Scientist: Which surface does this nanobody cover on its target, a DUF4440 domain-containing protein from Alphaproteobacteria?

Target: MRSTGARDHEELKRLNARINDAENRGDRVFLAAVLAPKFAFQRADPERTVDDAGTFLQKVAPGGERTIRVLKPIQLFNDRALVQCIVTQGGRDYHNLRLFVRRDEEWKLLAWANEPH

Starting nanobody: QVQLVESGGGVVQTGDSLMLSCTVSGHIFSTSAMGWFRQTPRKQREFVAAINSNGSDTIYGNSVKGRFTVSRDNAKNMVYLRMNSLKPEDTAVYFCAVDKEPGIIFRIALLYDYWGQGTQVTVSS

Predicted structure:
């Protein structure tokens, strides 16, 4: 491990804030860059839809006013990290679980699930 | 407006040394962390080195540690990358980048706010 746990925590916290901002702006370029290969996102809908990266990116659009609160602790496991956050959009809260993996010394988002809070 | 301009790239031989420079225009340099990244056609962008705003802390990518040194001159708004013992694997376009938020220096390219256009370094075997 080449960085301290404090650096990893701050990197992940700031990365999740930037993901939230990118979703609000519709910034597909940023979002595509943060996704790991084989990315999967299980949605909160009744059918538990699972989007791959292409489907997720196709659904990204500007105009959401998402706010994010990253929950403590961020759980670090060598080259894996679990981040929980509450995202508020449209007056509704969603509990989000995001699994990050380290690739080429950078954190990438591999798996994401949310549910109504 | 922030502009970053890299210079000092070129073609060199295995074992040579080279120093890259990055000039940063605009008012944010002295409060910003600086990073160096590199890009090859075959690989994703790779972290090379970073230095905090006052130069007191540096970090290096695994593939360059012990061979490369990052430094800065805040009076001149410049950051440098001295590359020693160059290998063909170091061939890449090198980019400097600014992280305008003070604090811990980061290795993640997506956390850097402003980027230069890059300078090519080619190391012949």
């Amino acid at each position: 491990m080449r960085s301290t746990g404090a650096r990893d925590h701050e990197e992940l916290k700031r990365l999740n804030a930037r993901i939230n901002d990118a979703e609000n702006r519709g910034d597909r370029v940023f979002l595509a860059a943060v996704l790991a290969p084989k990315f999967a996102f299980q949605r909160a809908d009744p059918e538990r839809t699972v989007d791959d990266a292409g489907t997720f990116l196709q659904k990204v659009a500007p105009g959401g006013e998402r706010t994010i609160r990253v929950l403590k602790p961020i759980q670090l496991f060598n080259d894996r990290a679990l981040v929980q956050c509450i995202v508020t959009q449209g007056g509704r809260d969603y509990h989000n679980l995001r699994l990050f993996v380290r690739r080429d010394e950078e954190w990438k988002l591999l798996a994401w699930a949310n549910e109504p809070h | 407006q922030v502009q970053l301009v890299e210079s000092g790239g070129g073609v060199v031989q295995t074992g040579d040394s080279l120093m890259l420079s990055c000039t940063v225009s605009g008012h944010i340099f002295s409060t910003s962390a600086m990073g160096w990244f590199r890009q090859t056609p075959r690989k994703q962008r790779e972290f090379v080195a970073a230095i905090n705003s006052n130069g007191s802390d540096t970090i290096y990518g695994n593939s360059v540690k012990g061979r490369f040194t990052v430094s800065r001159d805040n009076a001149k708004n410049m950051v440098y990358l001295r590359m020693n013992s160059l290998k063909p694997e170091d061939t890449a376009v090198y980019f400097c980048a600014v992280d305008k938020e003070p604090g811990i220096i980061f290795r993640i390219a997506l956390l850097y706010d402003y980027w230069g256009q890059g300078t090519q370094v080619t190391v012949s075997s």

Colleague: Mainly a helical face, where charged side chains border a hydrophobic patch, plus a neighbouring strand and loop. The structures and effects here all come from prediction, with no binding measured. Numbering runs sequentially along each chain, not by an antibody scheme.

Scientist: The first candidate has A109->S and Y112->D in the binder's CDR3, where the old residues graze target E106 and R18, respectively. Does predicted binding get worse or better?

Colleague: Much worse, most likely. No reliable pose emerges, and neither swap can be blamed individually.

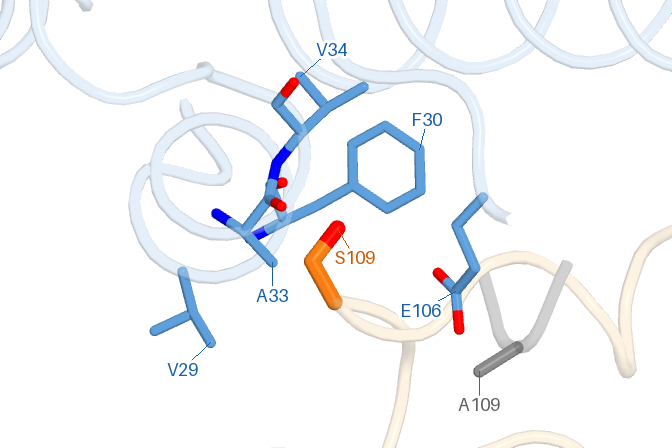
A109->S overlaid on the earlier pose near target A33 and E106, with the old side chain gray, the new orange and target residues blue. The close-ups each come from a single predicted structure, whose polar contacts are dashed; a bond that most other predictions lack is treated as absent in the text.

Scientist: I104 in CDR3 rests against target R7 and E10. Is I104->G bad news?

Colleague: No, predicted binding rises, making this the running best. Glycine only brushes E10, while binder I105 trades its backbone hydrogen bond to R7 for packing. A more flexible loop may settle more comfortably.

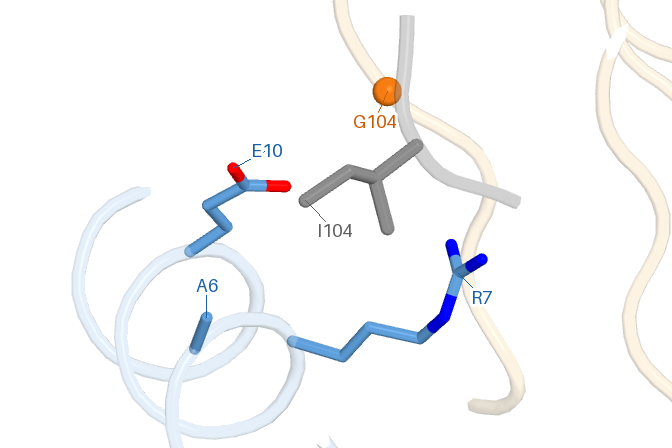
I104->G beside target A6, R7 and E10.

Scientist: A109 now makes a backbone hydrogen bond to target E106. Should I expect A109->R to change binding?

Colleague: Expect it to stay about the same, so alanine remains. Arginine adds a salt bridge to E106, but its proximity to the target's positive K108 may offset that.

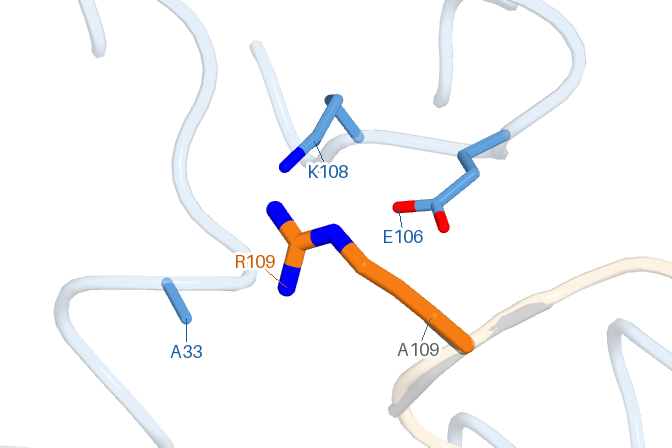
A109->R near target E106 and K108.

Scientist: L111 in CDR3 lies against target R14, L15 and R18, its backbone hydrogen-bonding to R18. Is the L111->R variant predicted to be a weaker or stronger partner?

Colleague: Far weaker in the prediction, with no dependable pose. It probably forces positive charge between two arginines while sacrificing hydrophobic contact.

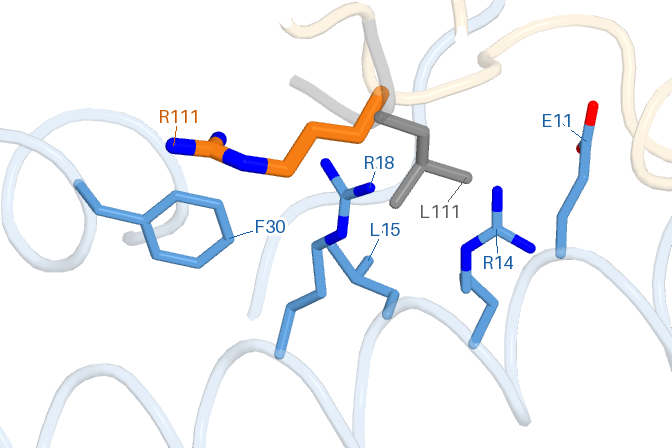
L111->R overlaid on the earlier pose near target R14, L15 and R18.

Scientist: Neighbouring L110 nestles against target F30, A33 and V34, also with a backbone bond to R18. Would L110->F be expected to raise or lower binding?

Colleague: It is predicted to lower it sharply; the complex cannot be placed with confidence. Phenylalanine is hydrophobic too, so the patch seems selective about size and shape.

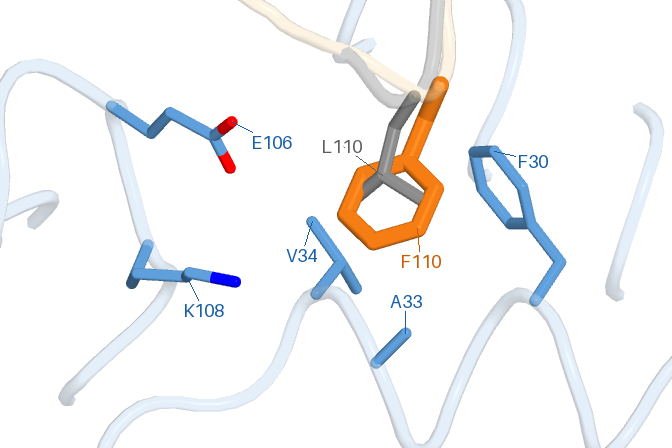
L110->F beside target F30, A33 and V34.

Scientist: How would you classify L110->K with L111->P, replacing both leucines on that patch and helix?

Colleague: Strongly detrimental to predicted affinity, again without a trustworthy pose. Lysine brings charge to a greasy surface and proline constrains the backbone, so either could be responsible.

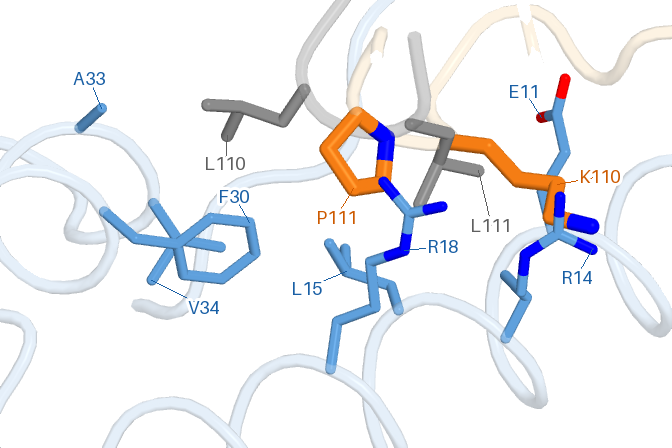
L110->K and L111->P overlaid on the earlier pose near target L15, R18, F30 and V34.

Scientist: R107 in CDR3 forms salt bridges with target D8 and E11 and a backbone bond to E11, though target R102 is close. Worse or better with R107->N?

Colleague: Much worse, by prediction, with no convincing docking. Short, neutral asparagine presumably cannot replace arginine's reach and charge among these acids.

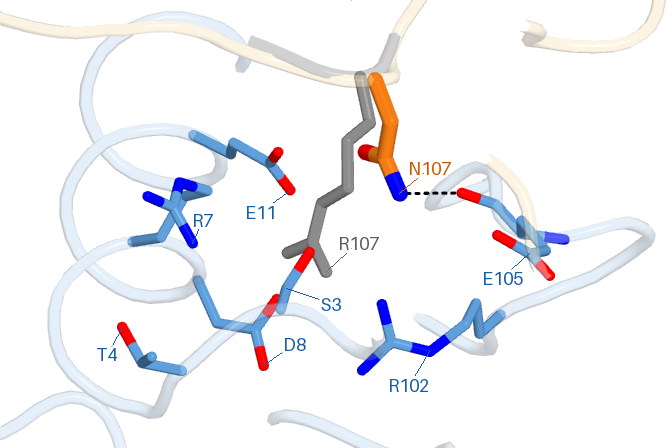
R107->N near target D8, E11 and R102.

Scientist: Next along the loop, I108 leans on target E11, E106 and W107. Does I108->S hurt?

Colleague: No, modelled binding improves, and this becomes the running best. Serine makes a backbone hydrogen bond to E11, and binder F106 gains contact with target R7, although binder R107 loses both salt bridges. A small residue may let the loop seat better.

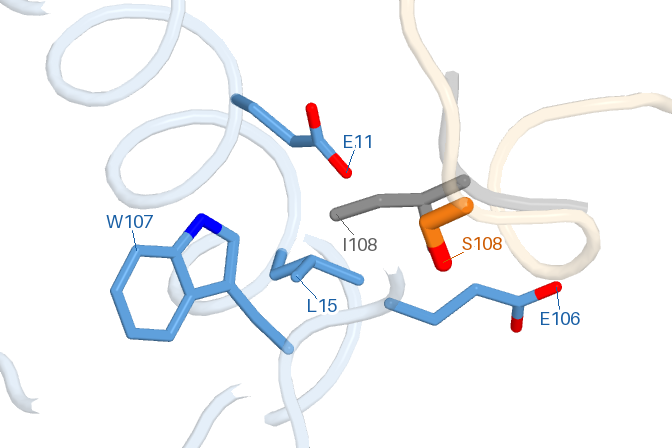
I108->S among target E11, L15, E106 and W107.

Scientist: Should I expect S108->H, replacing that E11-bonded serine, to leave binding intact?

Colleague: No, the prediction changes greatly for the worse. Histidine touches target L15, E106 and W107 and hydrogen-bonds to the W107 backbone, but loses the E11 bond. Like isoleucine, it may be too bulky, despite making more contacts.

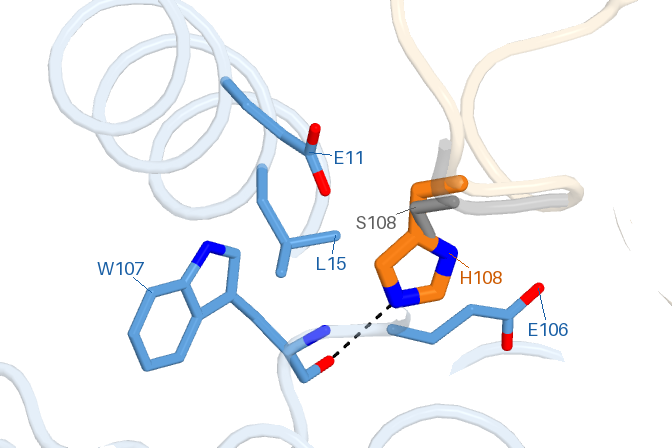
S108->H among target E11, L15, E106 and W107.

Scientist: F106 in CDR3 spreads across target R7, E10, E11 and R14. Is the F106->S variant modelled as a weaker or stronger partner?

Colleague: Weaker, the model suggests. Serine hydrogen-bonds to E11, but the broad packing disappears, as does binder E101's salt bridge to R14. The ring probably steadies the loop by lying over these side chains' carbon stems.

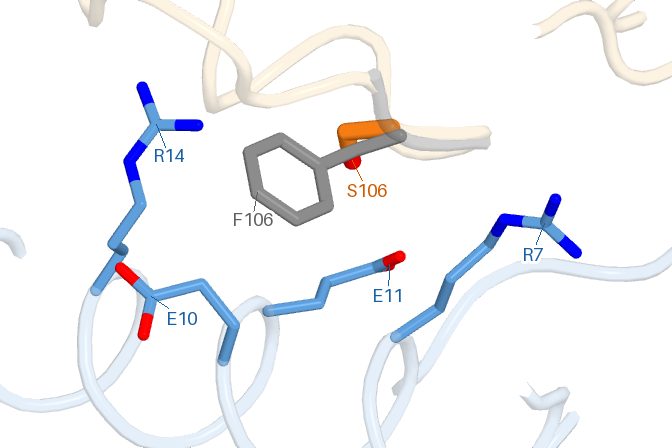
F106->S facing target R7, E10, E11 and R14.

Scientist: Another candidate combines T31->D in CDR1 with A109->R. T31 has no lasting target contact, and A109 now skims target E106. Does computed binding rise or fall against the running best?

Colleague: It is predicted to rise, and both swaps carry forward. R109 makes a salt bridge and backbone bond to E106, still near target K108, while D31 makes no stable contact. A109->R alone was neutral before serine arrived at 108, so the credit cannot be assigned.

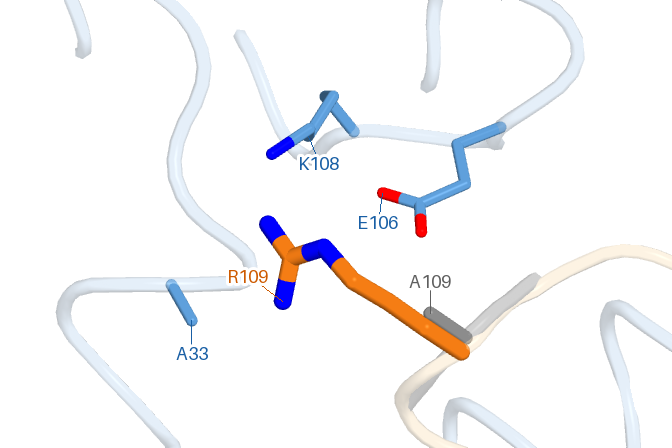
A109->R near target A33, E106 and K108.

Scientist: In CDR3, I105 lightly touches target R7, and Y112 target R18. How do you classify I105->K with Y112->A?

Colleague: As severely detrimental in the model, which finds no credible pose. Such slight contacts don't explain it, and the two effects cannot be separated.

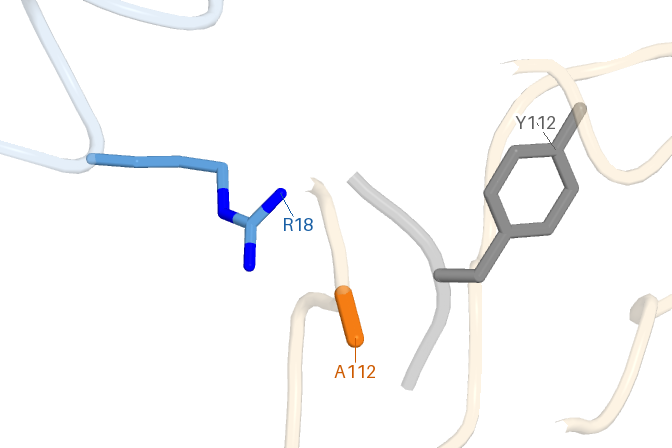
Y112->A near target R18.

Scientist: D57 in CDR2 forms a salt bridge with target R7. Does D57->Q make predicted binding worse or better?

Colleague: Worse, most likely. Glutamine holds no steady contact, and binder R107 loses its backbone bond to target E11. The negative charge seems useful opposite R7.

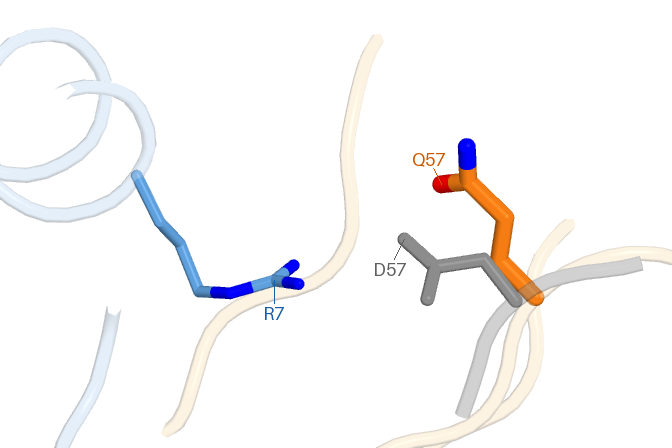
D57->Q near target R7.

Scientist: In CDR3, D99 pairs with target R14 and D113 with target R18. Is D99->Q with D113->T bad news?

Colleague: It's neutral news for predicted binding, and the running best stands. Both salt bridges vanish, along with binder L111's backbone bond to R18. Perhaps water competes for these charges, leaving the bridges little net value.

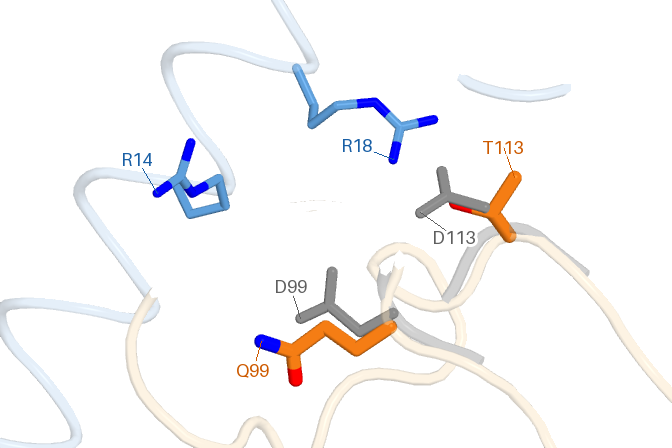
D99->Q and D113->T near target R14 and R18.

Scientist: Binder R109 pairs with target E106, and binder L111 contacts target E11, R14, L15 and R18. Should I expect R109->F with L111->D to change binding?

Colleague: Yes, the prediction is far worse, with no secure pose. Losing leucine's packing is a plausible cause, even with a charge that complements the arginines, but the other swap may contribute.

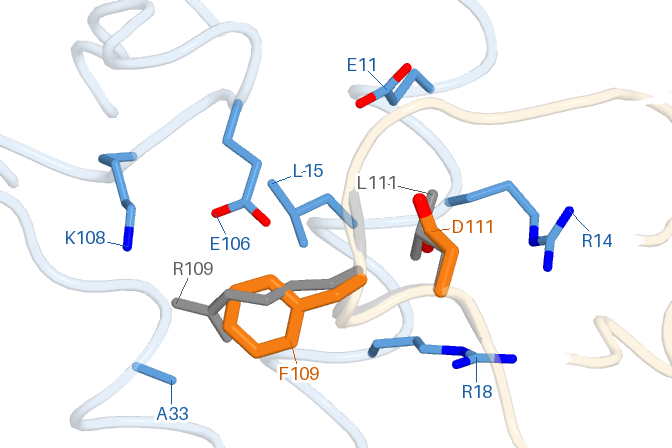
R109->F and L111->D overlaid on the earlier pose near target R14, L15, R18 and E106.

Scientist: Y112 has only that glancing contact with target R18. Is the Y112->W variant expected to be a weaker or stronger partner?

Colleague: Computed to be far weaker, with no well-defined complex. The contacts offer no explanation. Every candidate replacing this tyrosine loses its pose, so it may support the shape of CDR3.

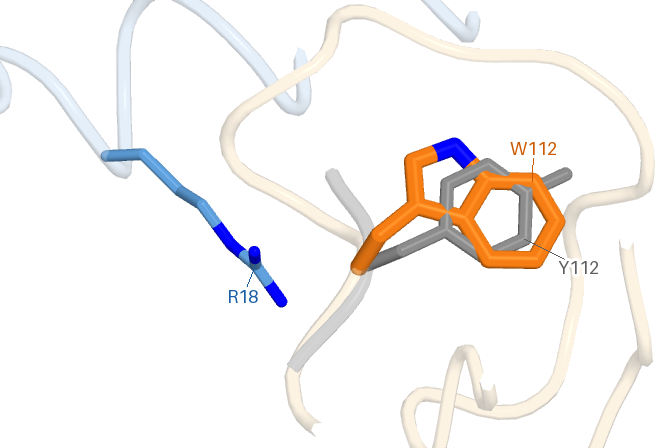
Y112->W overlaid on the earlier pose near target R18.

Scientist: R109 has its salt bridge and backbone bond to target E106, with target K108 nearby. Would R109->E be predicted to raise or lower binding?

Colleague: It is expected to lower it. Both bonds go, and glutamate sits close to negative E106. That repulsion apparently outweighs any attraction to K108.

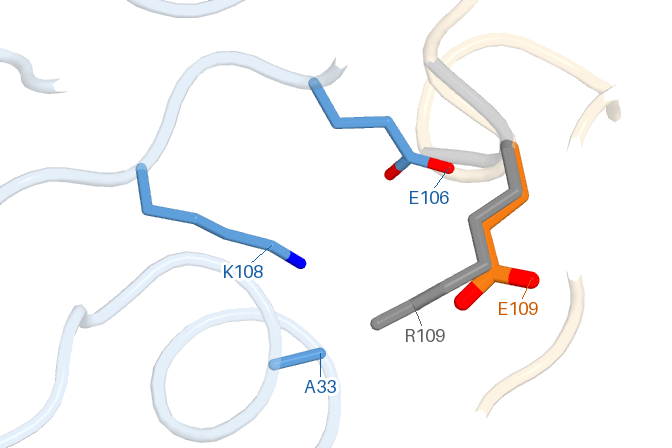
R109->E near target E106 and K108.

Scientist: Which design comes out best overall?

Colleague: The one carrying T31->D, I104->G, I108->S and A109->R. Its interface is confidently modelled, and it is predicted to bind far better than the start.

Final nanobody: QVQLVESGGGVVQTGDSLMLSCTVSGHIFSDSAMGWFRQTPRKQREFVAAINSNGSDTIYGNSVKGRFTVSRDNAKNMVYLRMNSLKPEDTAVYFCAVDKEPGGIFRSRLLYDYWGQGTQVTVSS

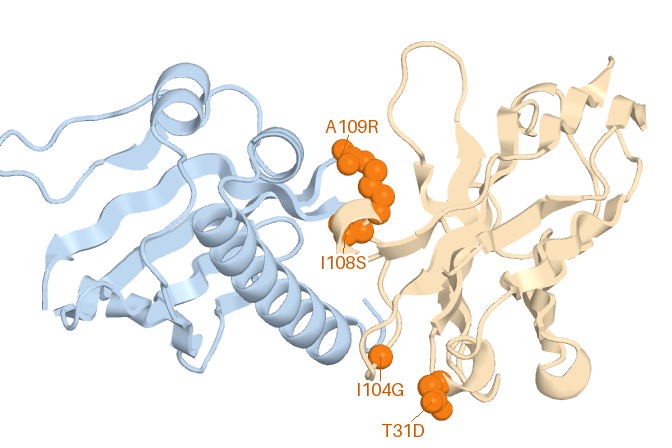
The final complex, with the target pale blue, the binder pale orange and the changed side chains as orange spheres.

Scientist: So what does this target want from a binder?

Colleague: The predictions favor a CDR3 anchored by leucines, with L110 on target L15, F30, A33 and V34, and L111 along the helix carrying R14 and R18. They also favor binder F106's ring over target E10, E11 and R14, small residues at binder 104 and 108, and tyrosine retained at 112.

Around that core, they prefer an acid at binder 57 facing target R7, and arginine at 107, which ends up paired with target E105. Arginine at 109 suits target E106, though its own benefit is uncertain, and the acids at binder 99 and 113 appear dispensable. The changes to avoid are extra bulk at 108 or 110, charge in place of either leucine, and an acid at 109.